Designing a minibinder for Stage III sporulation protein D

A surface that mixes leucines with charged side chains of both signs poses a chemical problem: a binder must cover the nonpolar groups without leaving nearby charges stripped of water and unpaired. Our site is such a surface, on Stage III sporulation protein D from an Acholeplasmataceae bacterium.

Target sequence, possibly a single domain: MDYDIRLRVLKAAEIFLSDKSTVRGVAKQVDCSKSTVHKDLTERLPLLNQNLFLEVRNLLEYNKSIRHIRGGEATRRKFIRERQEKAE

Starting binder, 70 residues: QEEVTAEDKRDIAKYLGISERELARIAERGPSPKELQRLLKKALKGAEAMGLSKAEADQIVVLLIRYLRQ

In silico complex, binder last:
Amino acid sequence: MDYDIRLRVLKAAEIFLSDKSTVRGVAKQVDCSKSTVHKDLTERLPLLNQNLFLEVRNLLEYNKSIRHIRGGEATRRKFIRERQEKAE
Amino acid sequence: QEEVTAEDKRDIAKYLGISERELARIAERGPSPKELQRLLKKALKGAEAMGLSKAEADQIVVLLIRYLRQ
Repeated sequence: MDYDIRLRVLKAAEIFLSDKSTVRGVAKQVDCSKSTVHKDLTERLPLLNQNLFLEVRNLLEYNKSIRHIRGGEATRRKFIRERQEKAE
Repeated sequence: QEEVTAEDKRDIAKYLGISERELARIAERGPSPKELQRLLKKALKGAEAMGLSKAEADQIVVLLIRYLRQ
């Protein structure tokens, strides 16, 4: 793997973990597409550093789990608020 | 996630071929994007030249990125 690609992958991984970020957030910071960052973290990183990949994978799974909870909870709170406003 | 230790800074400086004081000046100043890329490549190559495994050299680069972003 080219050194420039290797460094890009490592930088993306460090930013992702250090900031507890998202793929979208990393993409903006490193000026790359979301798809490039996603491939860097999920396909290229395990070829470079398996231990770092496991940390990245754990954060990706965590982000997915809280998105589900936050999205559902936010939707539920919005729905409850709208019902209360109509009852008034 | 982990803070960069004094030992880590010593190792980074060693693989860059500069003093710890010079490394600290670079970190305080904040390197340009071009200078950052040069430093990262130099640290990676320096670590590998000194016999570190690929994973160990990658960790040196990760620590340098973390240090310079603080």

The binder meets this largely helical site with its third and fourth helices. Each step mutates the binder and compares the result with the reference, the best design so far. All structures here are models, and the effects on binding are computed estimates that no experiment has tested.

Step 1. Phenylalanine in place of Ala55, in helix 4, is computed to be unfavorable. Alanine only grazes the target's Asn49, whereas the ring packs against both Leu48 and Asn49. The added contact does not explain the loss, and alanine stays.

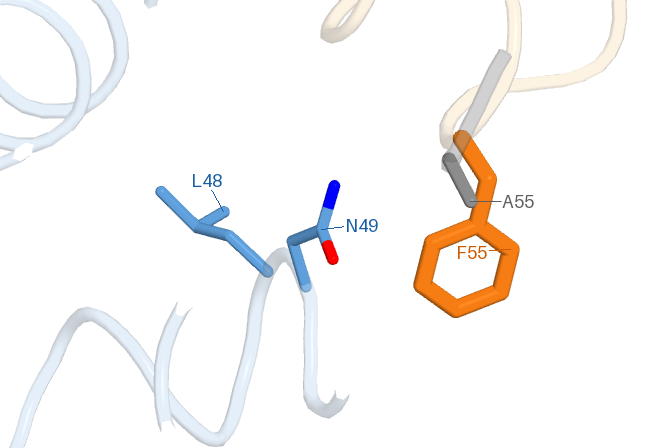
Phenylalanine in place of Ala55 near Leu48 and Asn49, with the old side chain gray, the new one orange and target residues blue. Dashes in these pictures mark polar contacts in a single prediction; a bond that most other predictions lack is treated as absent in the text.

Step 2. Alanine in place of Gln37, in helix 3, is predicted to be tolerated, with no clear change. Glutamine hydrogen-bonds to the target's Asp4, while alanine makes no lasting contact, so that bond seems to contribute little. The reference is unchanged.

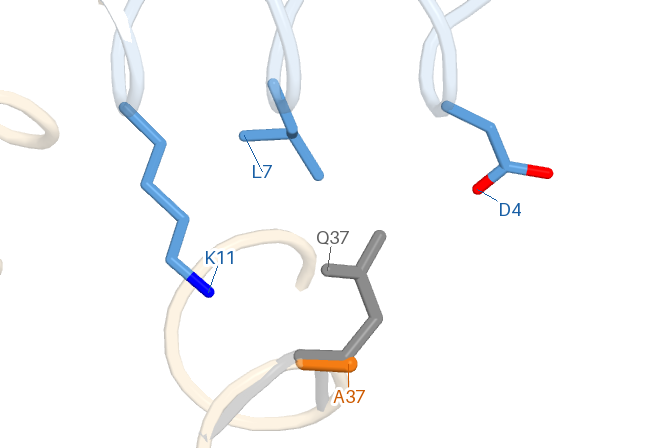
Alanine in place of Gln37, with target Asp4, Leu7 and Lys11.

Step 3. With lysine in place of Arg69, in helix 4, predicted affinity decreases. Arginine packs against the target's Ile15, forms a salt bridge with Asp19 and hydrogen-bonds to Gln29. Lysine keeps the bridge but trades the other contacts for a hydrogen bond to Ser18. Arginine stays, its broad guanidinium group probably supplying more than charge.

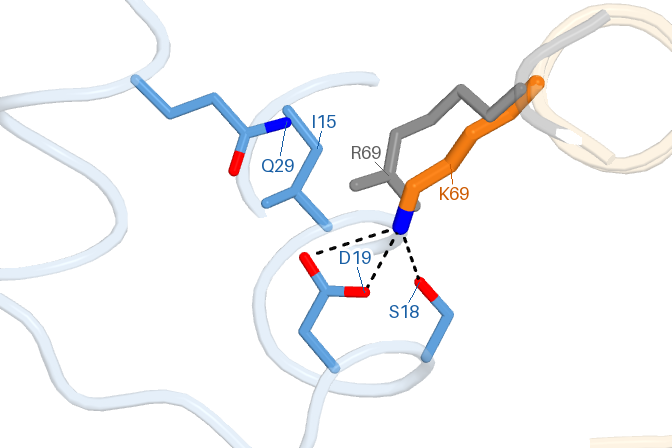
Lysine in place of Arg69, with target Ile15, Ser18, Asp19 and Gln29.

Step 4. For asparagine in place of Asp58, in helix 4, the predicted effect is positive. The salt bridge to the target's Arg6 becomes a hydrogen bond, packing on Leu10 persists, and the amide packs against Leu48 and bonds to its backbone. Unlike a carboxylate, an amide can donate hydrogen bonds, and it is cheaper to bury beside leucines, which may explain the gain. Elsewhere, binder Gln59 gains a hydrogen bond to target Asn49, while binder Gln37 and Lys54 lose theirs to Asp4 and Arg6. This design becomes the reference.

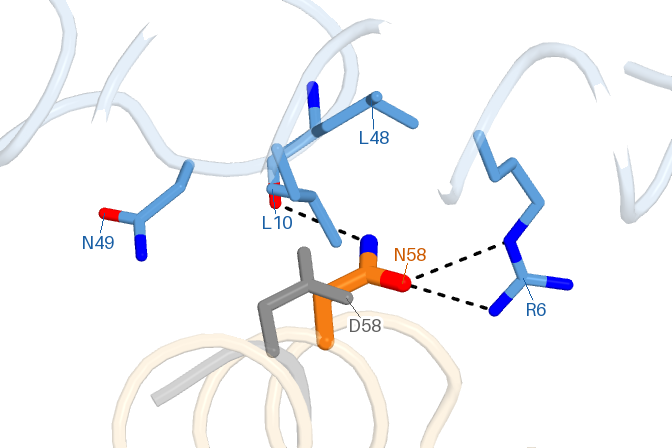
Asparagine in place of Asp58, with target Arg6, Leu10, Leu48 and Asn49.

Step 5. Valine in place of Ile65, in helix 4, is predicted to be advantageous. Both pack against the target's Lys11 and Glu14, but valine no longer reaches Leu10. Binder Leu40 also loses contact with Lys11, and binder Lys54 approaches the like charge of Arg6. These changes offer no obvious reason for the gain, though the shorter side chain may fit more easily. Valine is carried forward.

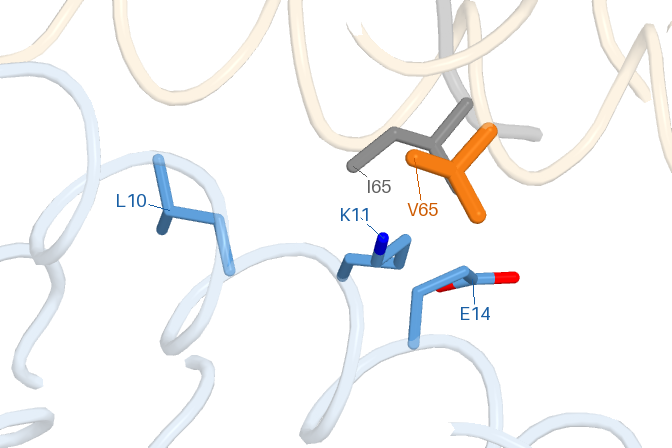
Valine in place of Ile65, with target Leu10, Lys11 and Glu14.

Step 6. Proline in place of Arg66, in helix 4, is predicted to be severely damaging. Arginine packs against the target's Glu14 and pairs with its charge; the mutant cannot be placed reliably on the target. Proline removes the charge and, lacking a backbone NH, may also distort the helix. Arginine stays.

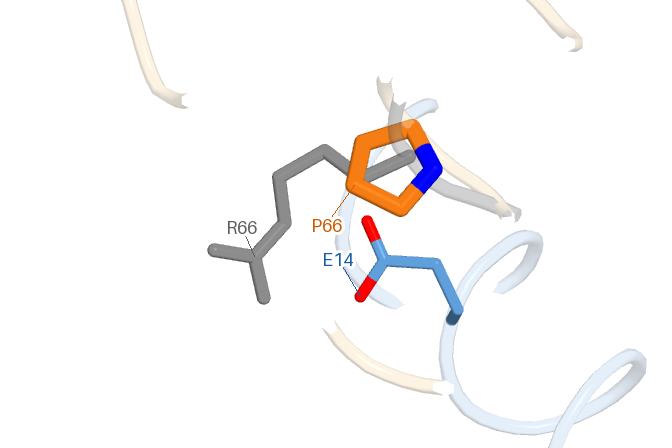
Proline in place of Arg66, overlaid on the reference pose, with target Glu14.

Step 7. With aspartate in place of Gln37 and valine in place of Lys45, both in helix 3, predicted affinity increases. Gln37, by now only brushing the target, gives way to a salt bridge with the target's Lys11, and valine packs on Tyr3 as lysine did. Binder Leu40 shifts from Leu7 to Lys11, and binder Lys54 moves away from Arg6. Better charge matching is plausible, but neither mutation can be credited alone. Both enter the reference.

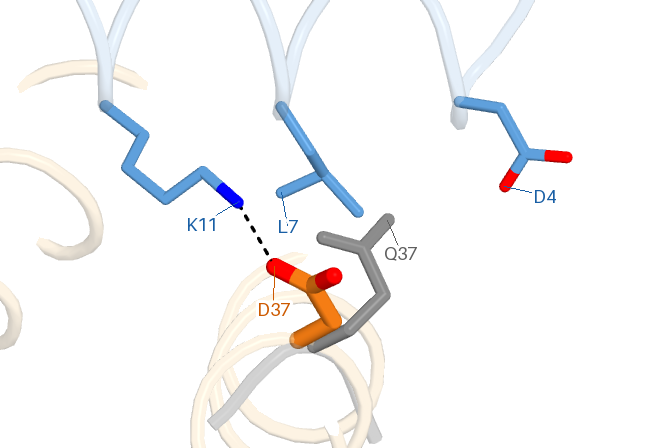
Aspartate in place of Gln37, with target Asp4, Leu7 and Lys11.

Step 8. Arginine in place of Lys41, in helix 3, is computed to be neutral. It keeps the salt bridge to the target's Asp4 and the packing on Leu7 but loses Tyr3, while binder Lys54 regains a backbone hydrogen bond with Arg6. Either long cation appears to serve, and lysine stays.

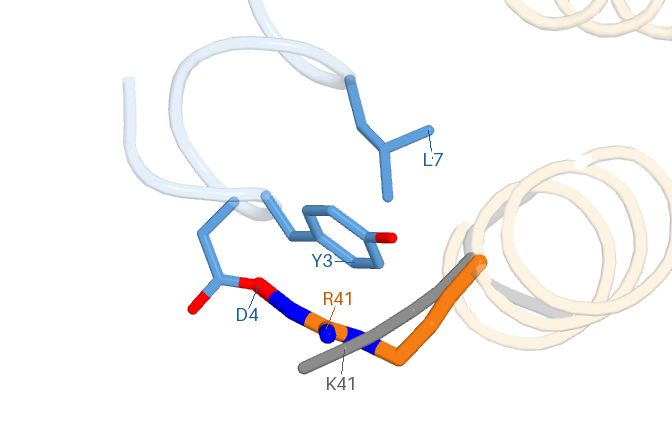
Arginine in place of Lys41, with target Tyr3, Asp4 and Leu7.

Step 9. For leucine in place of Lys41 and tryptophan in place of Arg69, the predicted effect is strongly negative. No dependable binding pose emerges. The original residues form salt bridges with the target's Asp4 and Asp19, at opposite ends of the site, and neither replacement can do so. The blame cannot be divided, and both mutations are dropped.

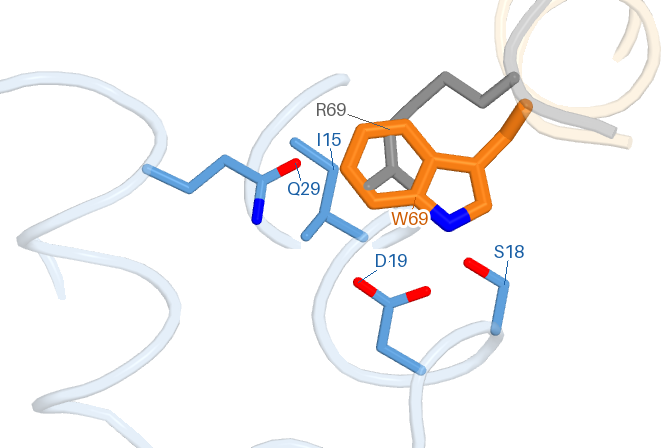
Tryptophan in place of Arg69, overlaid on the reference pose, with target Ile15, Ser18, Asp19 and Gln29.

Step 10. Alanine in place of Glu28, in helix 2, leaves predicted affinity about the same. Neither residue makes steady contact with the target, and the reference stands.

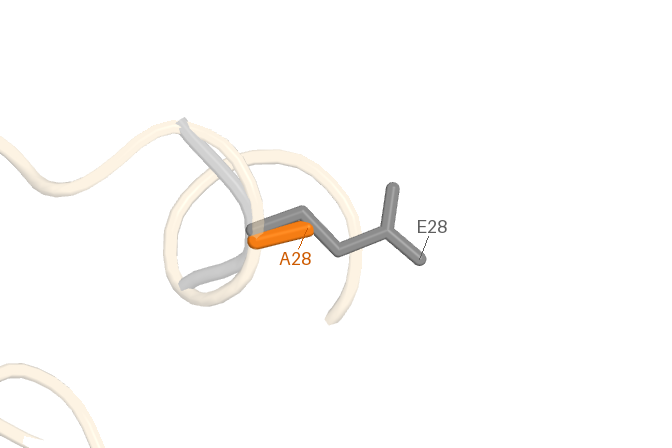
Alanine in place of Glu28, with no target residue near enough to draw.

Step 11. Phenylalanine in place of Leu36 and arginine in place of Lys41, both in helix 3, are together computed to be neutral. The ring packs against the target's Lys11, which leucine only skims, and arginine reproduces lysine's contacts with Tyr3, Asp4 and Leu7. The extra packing brings no evident reward, and neither is kept.

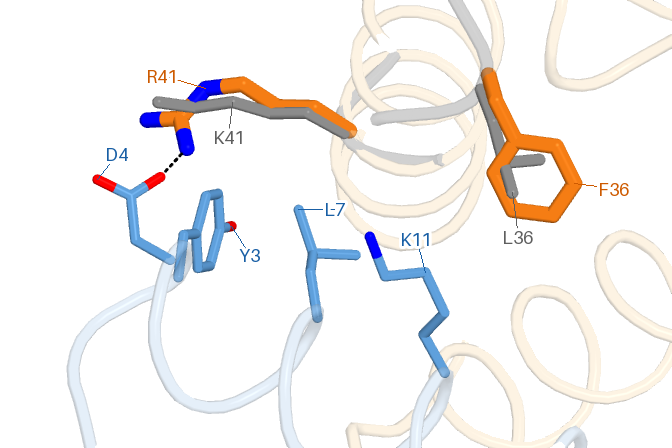
Phenylalanine in place of Leu36 and arginine in place of Lys41, with target Tyr3, Asp4, Leu7 and Lys11.

Step 12. Asparagine in place of Gln1, with phenylalanine in place of Leu36, is predicted to be tolerated, without gain. The binder's N-terminal residue loses its faint contact with the target's Leu17 and Ser18, and the ring again rests on Lys11. Both contacts seem peripheral, and the reference stands.

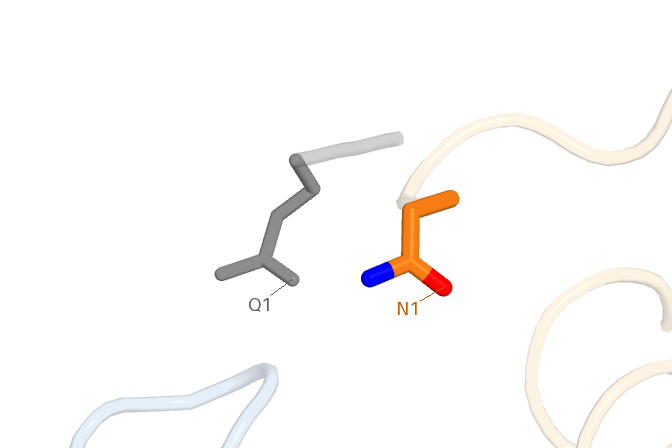
Asparagine in place of Gln1, with the old binder overlaid on the new pose and no target residue near enough to draw.

Step 13. With tyrosine in place of Arg66, predicted affinity decreases sharply. Tyrosine gives up the target's Glu14, instead packing on Leu52 and hydrogen-bonding to its backbone, and binder Arg69 loses a hydrogen bond to Ser18. Tyrosine and proline both remove the salt bridge, which suggests that this charge pair matters. Arginine stays.

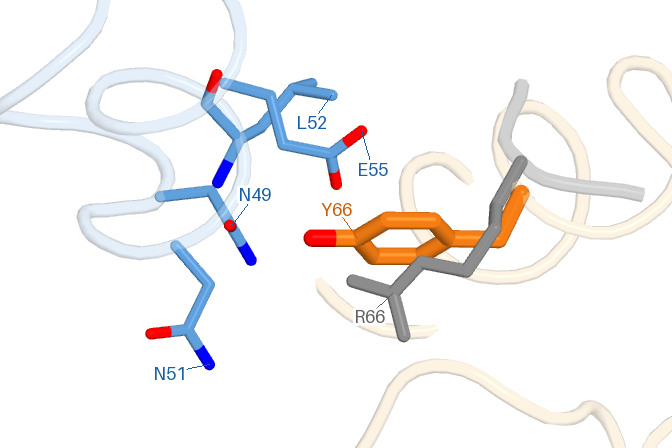
Tyrosine in place of Arg66, with the old binder overlaid on the new pose, near target Asn49, Asn51, Leu52 and Glu55.

Step 14. For arginine in place of Glu7, in helix 1, the predicted effect is negligible. The charge is reversed, but neither side chain engages the target. The mutation is not kept.

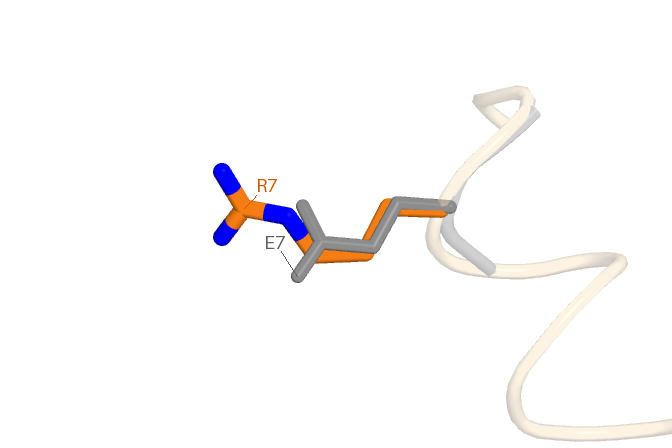
Arginine in place of Glu7, with no target residue near enough to draw.

Step 15. Asparagine in place of Glu48, in helix 3, together with alanine in place of Val65, is computed to be very unfavorable. Asparagine keeps a hydrogen bond to the target's Tyr3 but loses the packing there and the salt bridge to Arg6. Alanine leaves Lys11 and scarcely reaches Glu14. Among other shifts, binder Arg69 takes over the Glu14 salt bridge from Arg66, and binder Val62 loses Leu52. Either mutation could be responsible, and both are dropped.

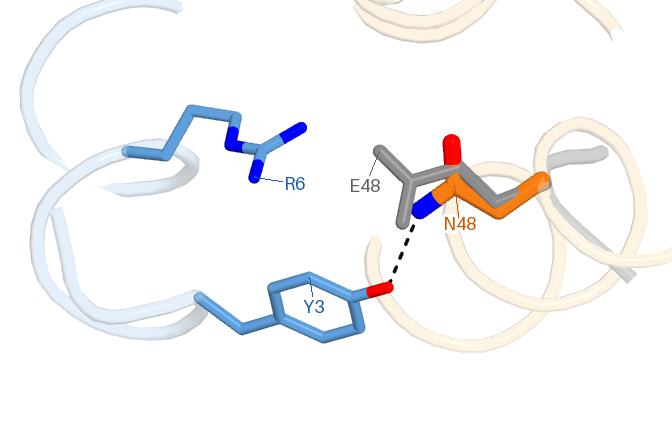
Asparagine in place of Glu48, with target Tyr3 and Arg6.

Step 16. Asparagine in place of Gln1, on its own, is computed to be neutral. Light contact with the target's Leu17 and Ser18 gives way to a hydrogen bond with Glu14. That bond is absent in step 12, which suggests a mobile chain end. Glutamine stays.

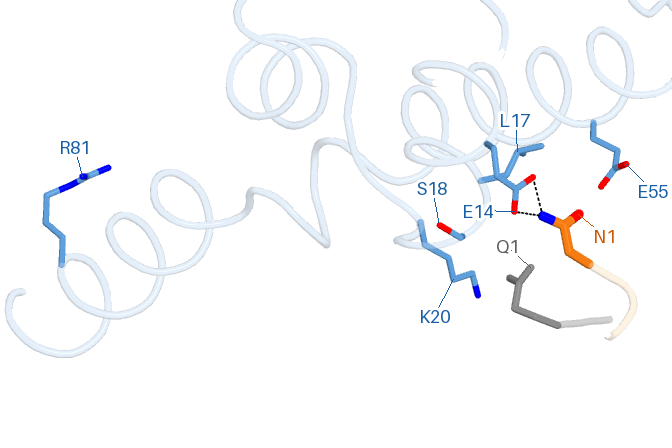
Asparagine in place of Gln1, with target residues including Glu14, Leu17 and Ser18.

Step 17. Tryptophan in place of Gln1 and tryptophan in place of Ala57, in helix 4, are together predicted to be highly damaging. The original residues lie at the fringe, near the target's Leu17 and Ser18 and near Arg6, respectively, and the mutant has no trustworthy pose. Crowding by either ring is possible, but the contacts cannot establish it. Neither is kept.

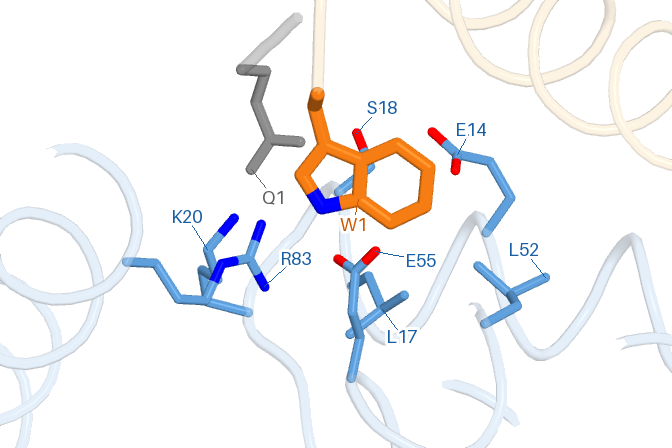
Tryptophan in place of Gln1, with target residues including Glu14, Leu17 and Ser18.

The best design is the reference from step 7, carrying Asp37, Val45, Asn58 and Val65. It is predicted to bind far better than the start, with a confidently modeled interface.

Final sequence: QEEVTAEDKRDIAKYLGISERELARIAERGPSPKELDRLLKKALVGAEAMGLSKAEANQIVVLLVRYLRQ

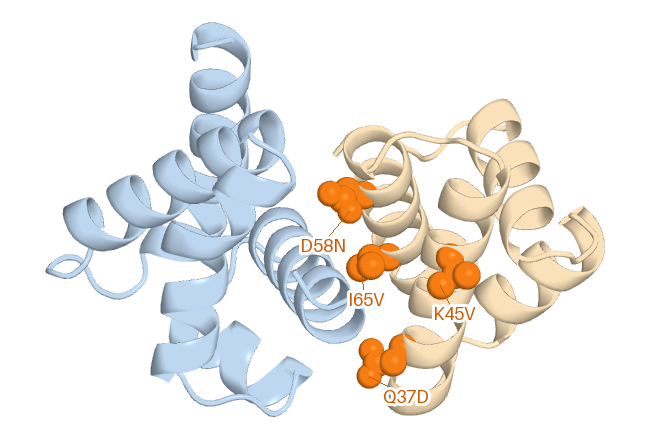
The final complex, with the target pale blue, the binder pale orange and side chains that differ from the start as orange spheres.

The predictions favor an aliphatic core bordered by matched charges. Binder Leu44, Val45, Val61 and Val62 cover the target's Tyr3, Leu7, Leu10 and Leu52, though of these binder positions only 45 is varied. Binder Leu40 lies against Lys11, as does position 65, where valine is preferred to isoleucine. At binder position 58, a neutral amide is favored between the target's Arg6 and Leu48.

Around this core, the models favor lysine or arginine at binder position 41 facing Asp4, arginine at 66 facing Glu14, and arginine at 69 facing Asp19. Binder Asp37 and Glu48 pair with Lys11 and Arg6, although their support comes only from double mutations. The predictions argue against giving up these charge pairs, putting proline in helix 4, or adding an aromatic ring at position 55 or 66, and they caution against tryptophans at positions 1 and 57 together.